User: What surface does this nanobody cover on its target, an ABM domain-containing protein?

Target: MTVVVTAVFTPKEGAFDDVVSALSPAIAEVHEEPGCILYAIHEAPNGQVVMIEKWENAELLDAHGAGDAVKRLNASLEGLLAEPVEVTRLAAIPAGTSAQGAL

Starting nanobody: QVQLQESGGGLVQAGGSLRLSCTASGRTVGSYARGWFRQAPGKEREFVATVSWSSSIIDYADSVKGRFTISRDNAKNTVYLQMNSLKPEDTAVYYCAAQGLGFGPDESGYDYWGQGTQVTVSS

Here is the predicted structure of the unmutated complex.
């Protein structure tokens, strides 16, 4: 069963661009990982960076968490965040068309 | 805000067993990888065990492998550490911890920590 994830990064004052710069190379690496369907960052109005992810299954998402891309990302984010990354795993509640009502 | 609460510690004879529990408040942390660490008097805190959210990946410190079992009940936001064949060298304060981005044995990656529970193994 596919898994959707949100990850919310809260940069320290003045660190927004640094957080984006840390995330960019990790995104390219993660796109090559087995099971990655979506891994994309977005700017929120409050200055947070919101990542939305989709994975083929929970096991491949767990493997991603143990992977080298995440280890390097954690190292590059050191000192840049005002609080720990908030990560939420989500299950779809499908509605409407399959193309529009689920990720 | 996230809180982790350990329970189940106590005094036990060598060769005995204990089961530690760690319950998380806060729905988000229940989605996180969870781990156990321990600190004996005068020593640095050391890794004991970690479990991924799906339980598909589990790791143990060599010193406890085969004797300790980590498991999780996501419906209860609870992680367990079953400790069998306890030895005096297992005496320590045991801490549970949670890691949102990634997981593994490195304590620096864990963002949330419990207050700890004492385990004392008498010879």
């Amino acid at each position: 069963m596919t898994v959707v994830v949100t990850a919310v990064f809260t940069p320290k004052e003045g660190a927004f661009d640094d957080v984006v710069s840390a995330l960019s190379p990790a995104i390219a690496e993660v796109h090559e990982e087995p099971g990655c369907i979506l891994y994309a960052i977005h700017e929120a109005p409050n200055g947070q960076v919101v990542m939305i992810e989709k994975w083929e299954n929970a096991e491949l998402l767990d493997a991603h968490g143990a992977g080298d891309a995440v280890k390097r990302l954690n190292a590059s984010l050191e000192g840049l965040l005002a609080e720990p990354v908030e990560v939420t795993r989500l299950a779809a509640i499908p509605a409407g068309t399959s193309a529009q009502g689920a990720l | 805000q996230v809180q982790l609460q350990e329970s189940g510690g106590g005094l036990v004879q060598a060769g005995g067993s204990l089961r530690l529990s760690c319950t998380a408040s806060g729905r988000t942390v229940g989605s996180y990888a969870r781990g156990w660490f321990r600190q004996a008097p005068g020593k640095e805190r050391e890794f004991v065990a970690t479990v991924s959210w799906s339980s598909s990946i589990i790791d143990y410190a060599d010193s406890v492998k085969g004797r300790f079992t980590i498991s999780r009940d996501n419906a209860k936001n609870t992680v367990y550490l079953q400790m069998n064949s306890l030895k005096p060298e297992d005496t320590a304060v045991y801490y549970c911890a949670a890691q949102g981005l990634g997981f593994g044995p490195d304590e620096s990656g864990y963002d949330y920590w419990g207050q700890g529970t004492q385990v004392t193994v008498s010879s």

Expert: It covers a helical stretch from A58 to N74 and the neighbouring loop and strand from P84 to R89. The binder's CDR2 gathers around target D62, CDR1 lies along the strand, and CDR3 reaches both helix and loop. Numbering is sequential along each chain, not an antibody scheme. All structures and outcomes here are model predictions, and experiments might show something different.

User: My colleague thinks the variant with S54→D and F103→Y binds more poorly than the starting design. Is that true?

Expert: Yes, predicted binding is far poorer, so the start remains the running best. In CDR2, S54 hydrogen-bonds to target D62, while F103 in CDR3 rests against target G65 and A66. The variant has no reliable placement. An aspartate could plausibly repel D62, but the two edits cannot be judged separately.

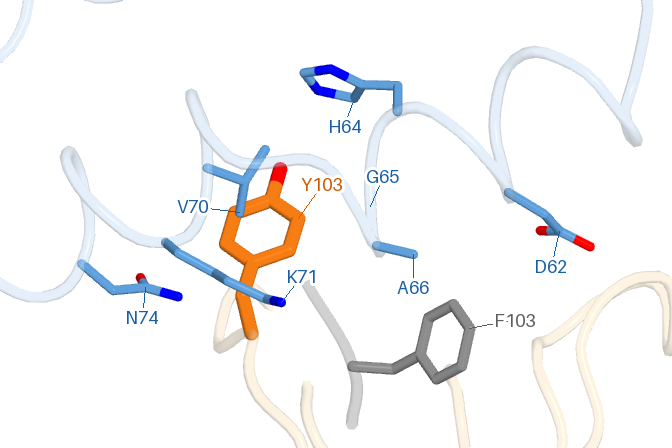
F103→Y, overlaid on the earlier design's pose near target G65 and A66, with the old side chain gray, the new one orange and target residues blue. Only one of the repeated predictions is pictured each time, with dashes for its possible hydrogen bonds; the text goes by what most predictions agree on, which may be fewer bonds.

User: Would G102→S make the binder better?

Expert: Probably, yes, and it becomes the running best. This CDR3 glycine only grazes target G65 and V70, whereas serine sits against V70 and K71. Next door, binder L101 gains contact with target F9 but loses its backbone hydrogen bond to N74. A small side chain may fill spare room beside the helix.

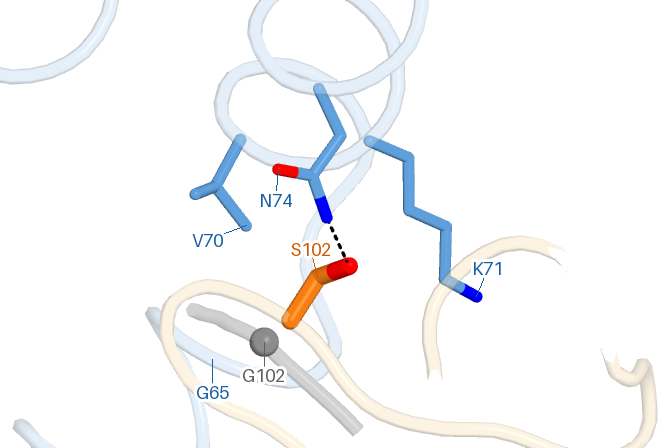
G102→S beside target G65, V70, K71 and N74.

User: Predict the effect of T28→N on complex formation.

Expert: Complex formation is predicted to be disfavoured, so T28 stays. This CDR1 threonine lies against target E86 and V87. Asparagine shifts toward T88 and hydrogen-bonds to it and E86, while binder S54 loses contact with target A58. The new bonds may gain little because exposed polar groups already bond well to water.

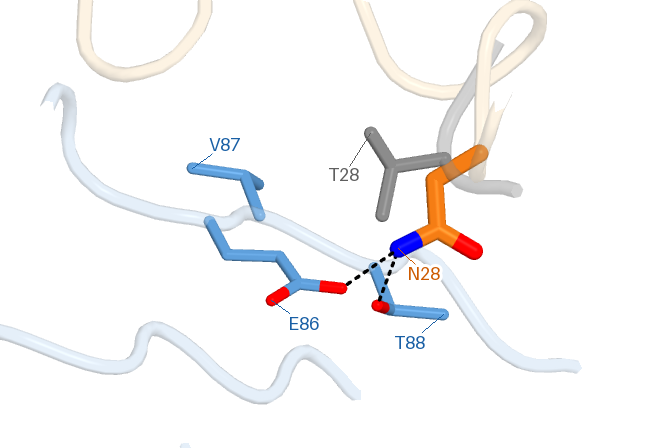
T28→N beside target E86, V87 and T88.

User: Do I57→V and G109→L together weaken or strengthen the binder's grip?

Expert: They are predicted to strengthen it, and both enter the running best. In CDR2, valine leans on target D62 just as isoleucine does. In CDR3, leucine merely brushes target N74, as glycine does. Binder T28 loses its packing with target V87, and L101 with V85. These contacts do not explain the gain, and neither edit can take the credit alone.

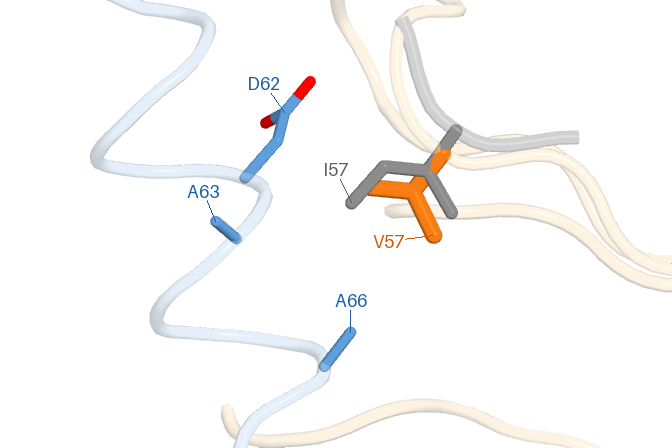
I57→V near target D62, A63 and A66.

User: Say whether T28→N with G30→S raises binding.

Expert: It doesn't; predicted binding falls, and neither edit is kept. T28 now only skims target V87 and T88, and asparagine again hydrogen-bonds to E86 and T88. Position 30, also in CDR1, makes no lasting contact as glycine or serine. The result echoes T28→N alone, though this pair cannot rule out a contribution from the serine.

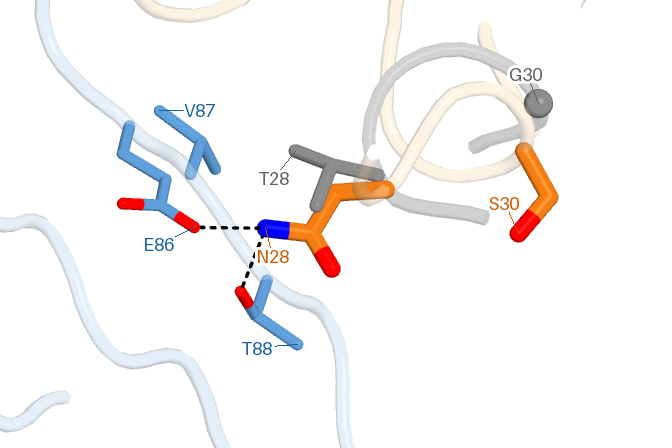
T28→N and G30→S, with target E86, V87 and T88.

User: Does the S102→G variant hold the target more tightly?

Expert: Seemingly not; its modelled grip loosens, so serine stays. Glycine gives up the snug contact with target V70. Binder L101 regains V85 and its backbone bond to N74 but leaves F9, and binder T28 settles against target T88. Those gains apparently fail to make up for the missing serine in this version of the binder.

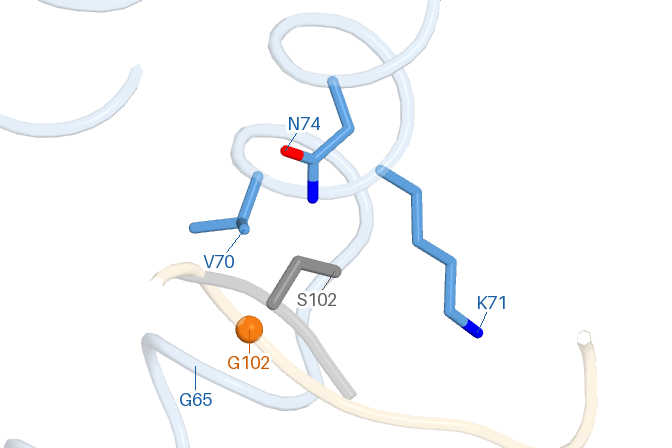
S102→G near target G65, V70, K71 and N74.

User: Is my colleague right that the variant with L101→H and Y112→N binds more poorly than the running best?

Expert: Yes, far more poorly in the prediction, and both edits are dropped. L101 nestles against target F9, V70 and N74. Histidine keeps V70 and reaches V87 but loses the others. Further along CDR3, asparagine gives up tyrosine's faint contact with target P84, and binder S31 also leaves target R89. A polar ring may suit leucine's largely greasy site badly, though either edit could be responsible.

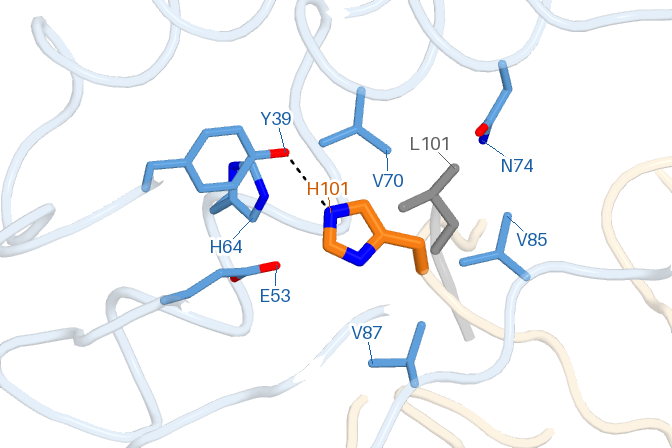
L101→H among target V70, N74, V85 and V87.

User: Would G30→S alone improve the binder?

Expert: Probably not; predicted binding looks about the same, and G30 stays. Neither residue keeps contact with the target. This suggests that the asparagine causes the loss in the earlier pairing with T28→N.

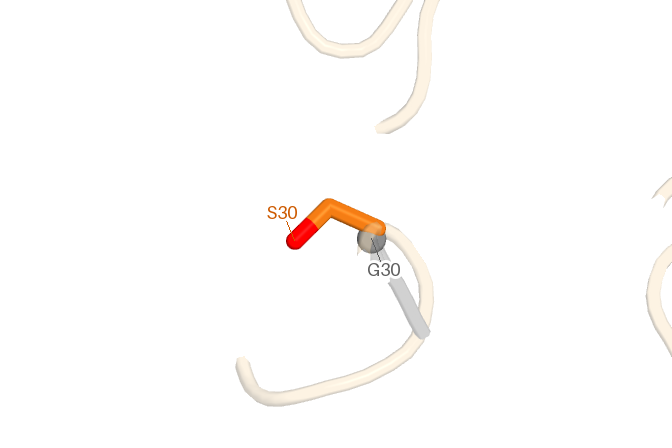
G30→S, with no target residue close enough to be drawn.

User: What do A33→P and S102→G together do to complex formation?

Expert: They are predicted to favour it, and this variant becomes the running best. Position 33 in CDR1 has no stable target contact before or after, and G102 only grazes target G65, V70 and N74. Binder L101 recovers V85 and its backbone bond to N74, while L109 now rests against N74. Contacts lapse between binder S31 and target R89, L101 and F9, and F103 and G65.

Since S102→G alone does worse in the same background, the proline makes the difference. Its ring restricts the backbone, so it may help indirectly by shaping the loops.

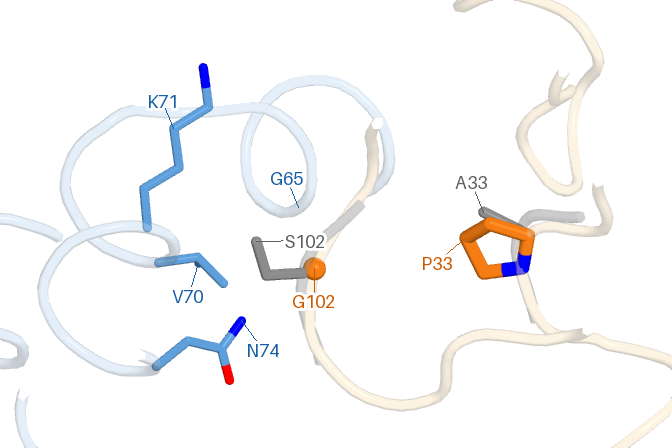
S102→G, made together with A33→P, near target G65, V70, K71 and N74.

User: Does W53→K weaken or strengthen the grip?

Expert: It is predicted to weaken it greatly, so W53 stays. This CDR2 tryptophan spans target A58 on the helix and R89 on the strand. With lysine, no dependable binding arrangement emerges. A broad aromatic ring can lie against an arginine, whereas lysine probably covers less surface and brings a like charge close to R89.

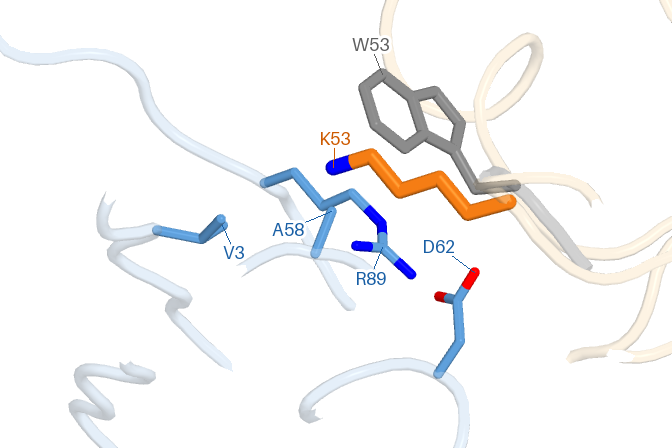
W53→K, overlaid on the earlier design's pose, near target A58, D62 and R89.

User: Tell me whether G102→Y raises binding.

Expert: It doesn't; predicted binding drops sharply, and glycine is retained. Tyrosine trades glycine's light contacts for packing against target K71. Binder L101 shifts toward F9 and V87, losing V70 and N74, backbone bond included, while binder Q99 hydrogen-bonds to N74 instead. Given the earlier serine result, there seems to be room for a small side chain, while a large ring displaces the neighbouring leucine.

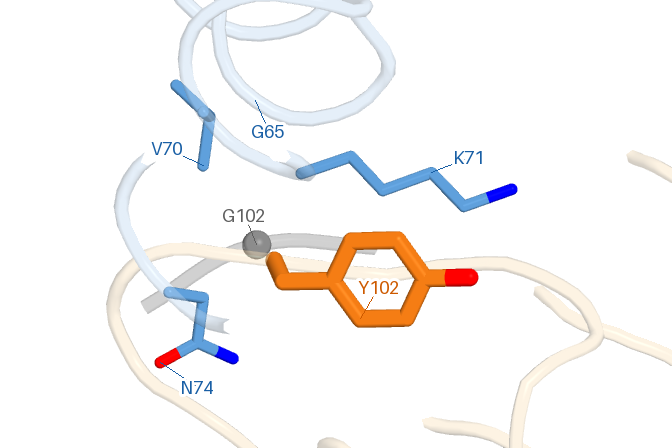
G102→Y beside target G65, V70, K71 and N74.

User: Does the variant with L101→E and Y112→E hold on more tightly?

Expert: Seemingly not; its predicted grip is far looser, and it is set aside. In the running best, L101 sits against target V70, N74 and V85, and Y112 just brushes P84. The variant cannot be placed with confidence. Burying a charge among valines is likely costly, though the second glutamate may contribute too.

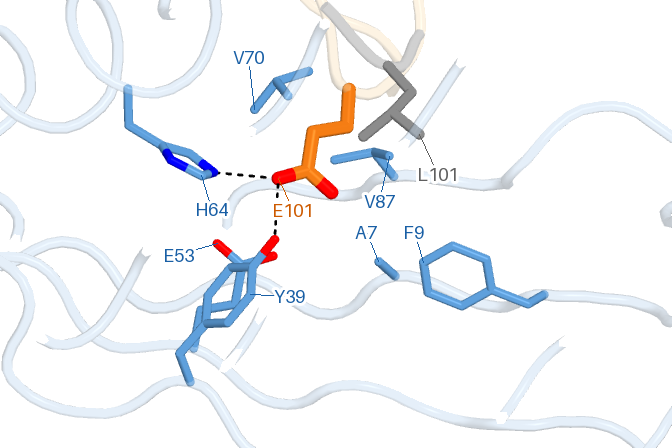
L101→E, with target F9, Y39, E53, V70 and V87.

User: My colleague expects poorer binding from L101→R with F103→Y. Is that so?

Expert: Yes, the prediction is far worse, and the running best stands. Besides L101 in its greasy site, this alters F103, which touches target A66 and bonds backbone to backbone with G65. No trustworthy arrangement remains to inspect. A buried arginine or an added hydroxyl could each be at fault, since F103→Y is never tested alone.

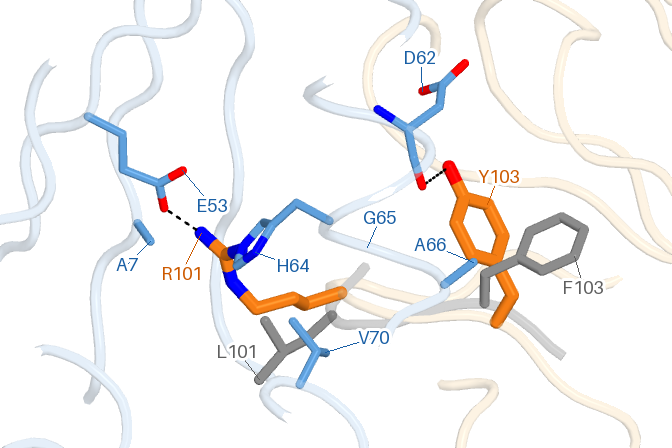
L101→R and F103→Y, overlaid on the earlier design's pose, near target G65, A66 and V70.

User: Would S55→Y with L101→Q make a better binder?

Expert: Probably not; it looks far worse, and neither edit carries forward. S55 in CDR2 only skims target D62, while L101 has its contacts with V70, N74 and V85. The variant's position on the target is uncertain. Glutamine is uncharged, so polarity alone may be unwelcome at 101, although the bulky tyrosine could also crowd CDR2.

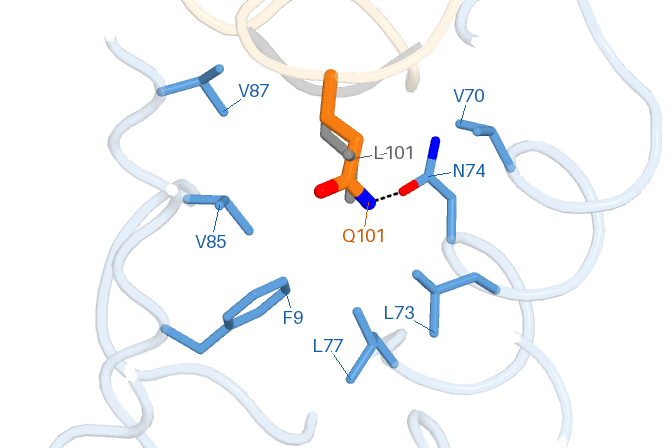
L101→Q near target V70, L73, N74 and V85.

User: Predict how Y32→W with D111→K affects complex formation.

Expert: It is predicted to be strongly disfavoured, so both edits are discarded. In CDR1, Y32 lies against target V87 and hydrogen-bonds to its backbone. Tryptophan, which lacks the hydroxyl, keeps no regular contact. In CDR3, lysine touches target P84 as aspartate does, and binder F103 regains contact with G65. Losing the tyrosine's hold on the strand is a plausible cause, but the charge reversal may also matter.

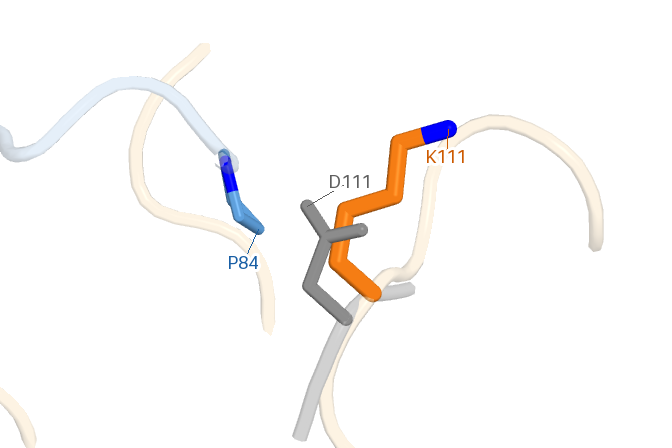
D111→K beside target P84.

User: Do S52→Y and G100→S weaken or strengthen the grip?

Expert: They weaken it in the prediction and are not kept. In CDR2, tyrosine spreads over target D62, G65 and A66 but forfeits serine's hydrogen bond to D62. In CDR3, G100 only grazes target V87, whereas serine bonds to the backbone of V85. Binder S56 leaves target E59, and F103 loses its backbone bond to G65. The added bulk may disturb the fit along the helix, though neither edit is isolated.

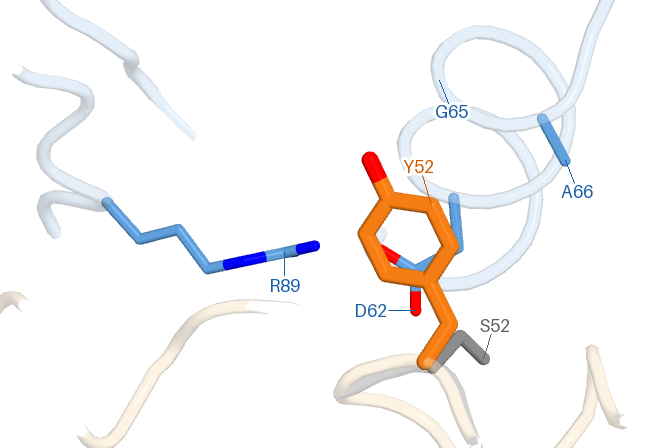
S52→Y near target D62, G65, A66 and R89.

User: Which design is best overall, and what does this target want from a binder?

Expert: The best carries A33→P, I57→V and G109→L, with position 102 back at glycine. It is predicted to bind far better than the start, with a confidently modelled interface.

Final nanobody: QVQLQESGGGLVQAGGSLRLSCTASGRTVGSYPRGWFRQAPGKEREFVATVSWSSSVIDYADSVKGRFTISRDNAKNTVYLQMNSLKPEDTAVYYCAAQGLGFGPDESLYDYWGQGTQVTVSS

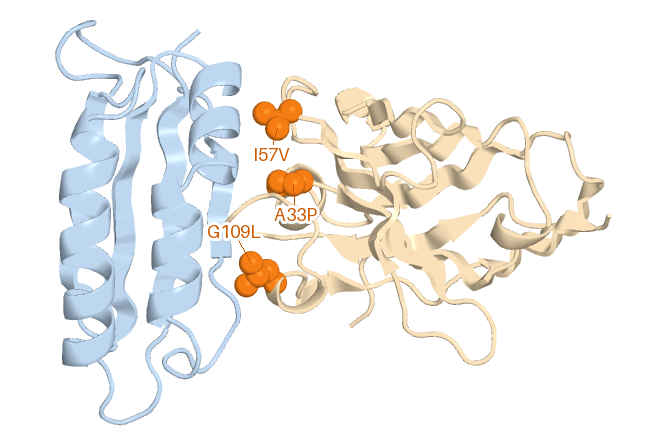
The whole final complex, with the target pale blue, the binder pale orange and side chains that differ from the start as orange spheres.

The predictions favour small hydrogen-bonding side chains, binder S52 and S54, around target D62, and a broad aromatic, W53, across target A58 and R89. They favour the hydrophobic L101 against target V70, N74 and V85, with F103 along the helix and Y32 bonding to the target strand. Apart from W53, the evidence for these comes from contacts and paired edits. They also favour proline at binder position 33, a small residue at 102, and V57 and L109 as a pair.

They disfavour lysine at 53, tyrosine at 102 and asparagine at 28, and every variant with a polar or charged residue at 101 fares far worse. Extra hydrogen bonds alone do not ensure better predicted binding, so the predictions favour preserving the existing fit to helix and strand.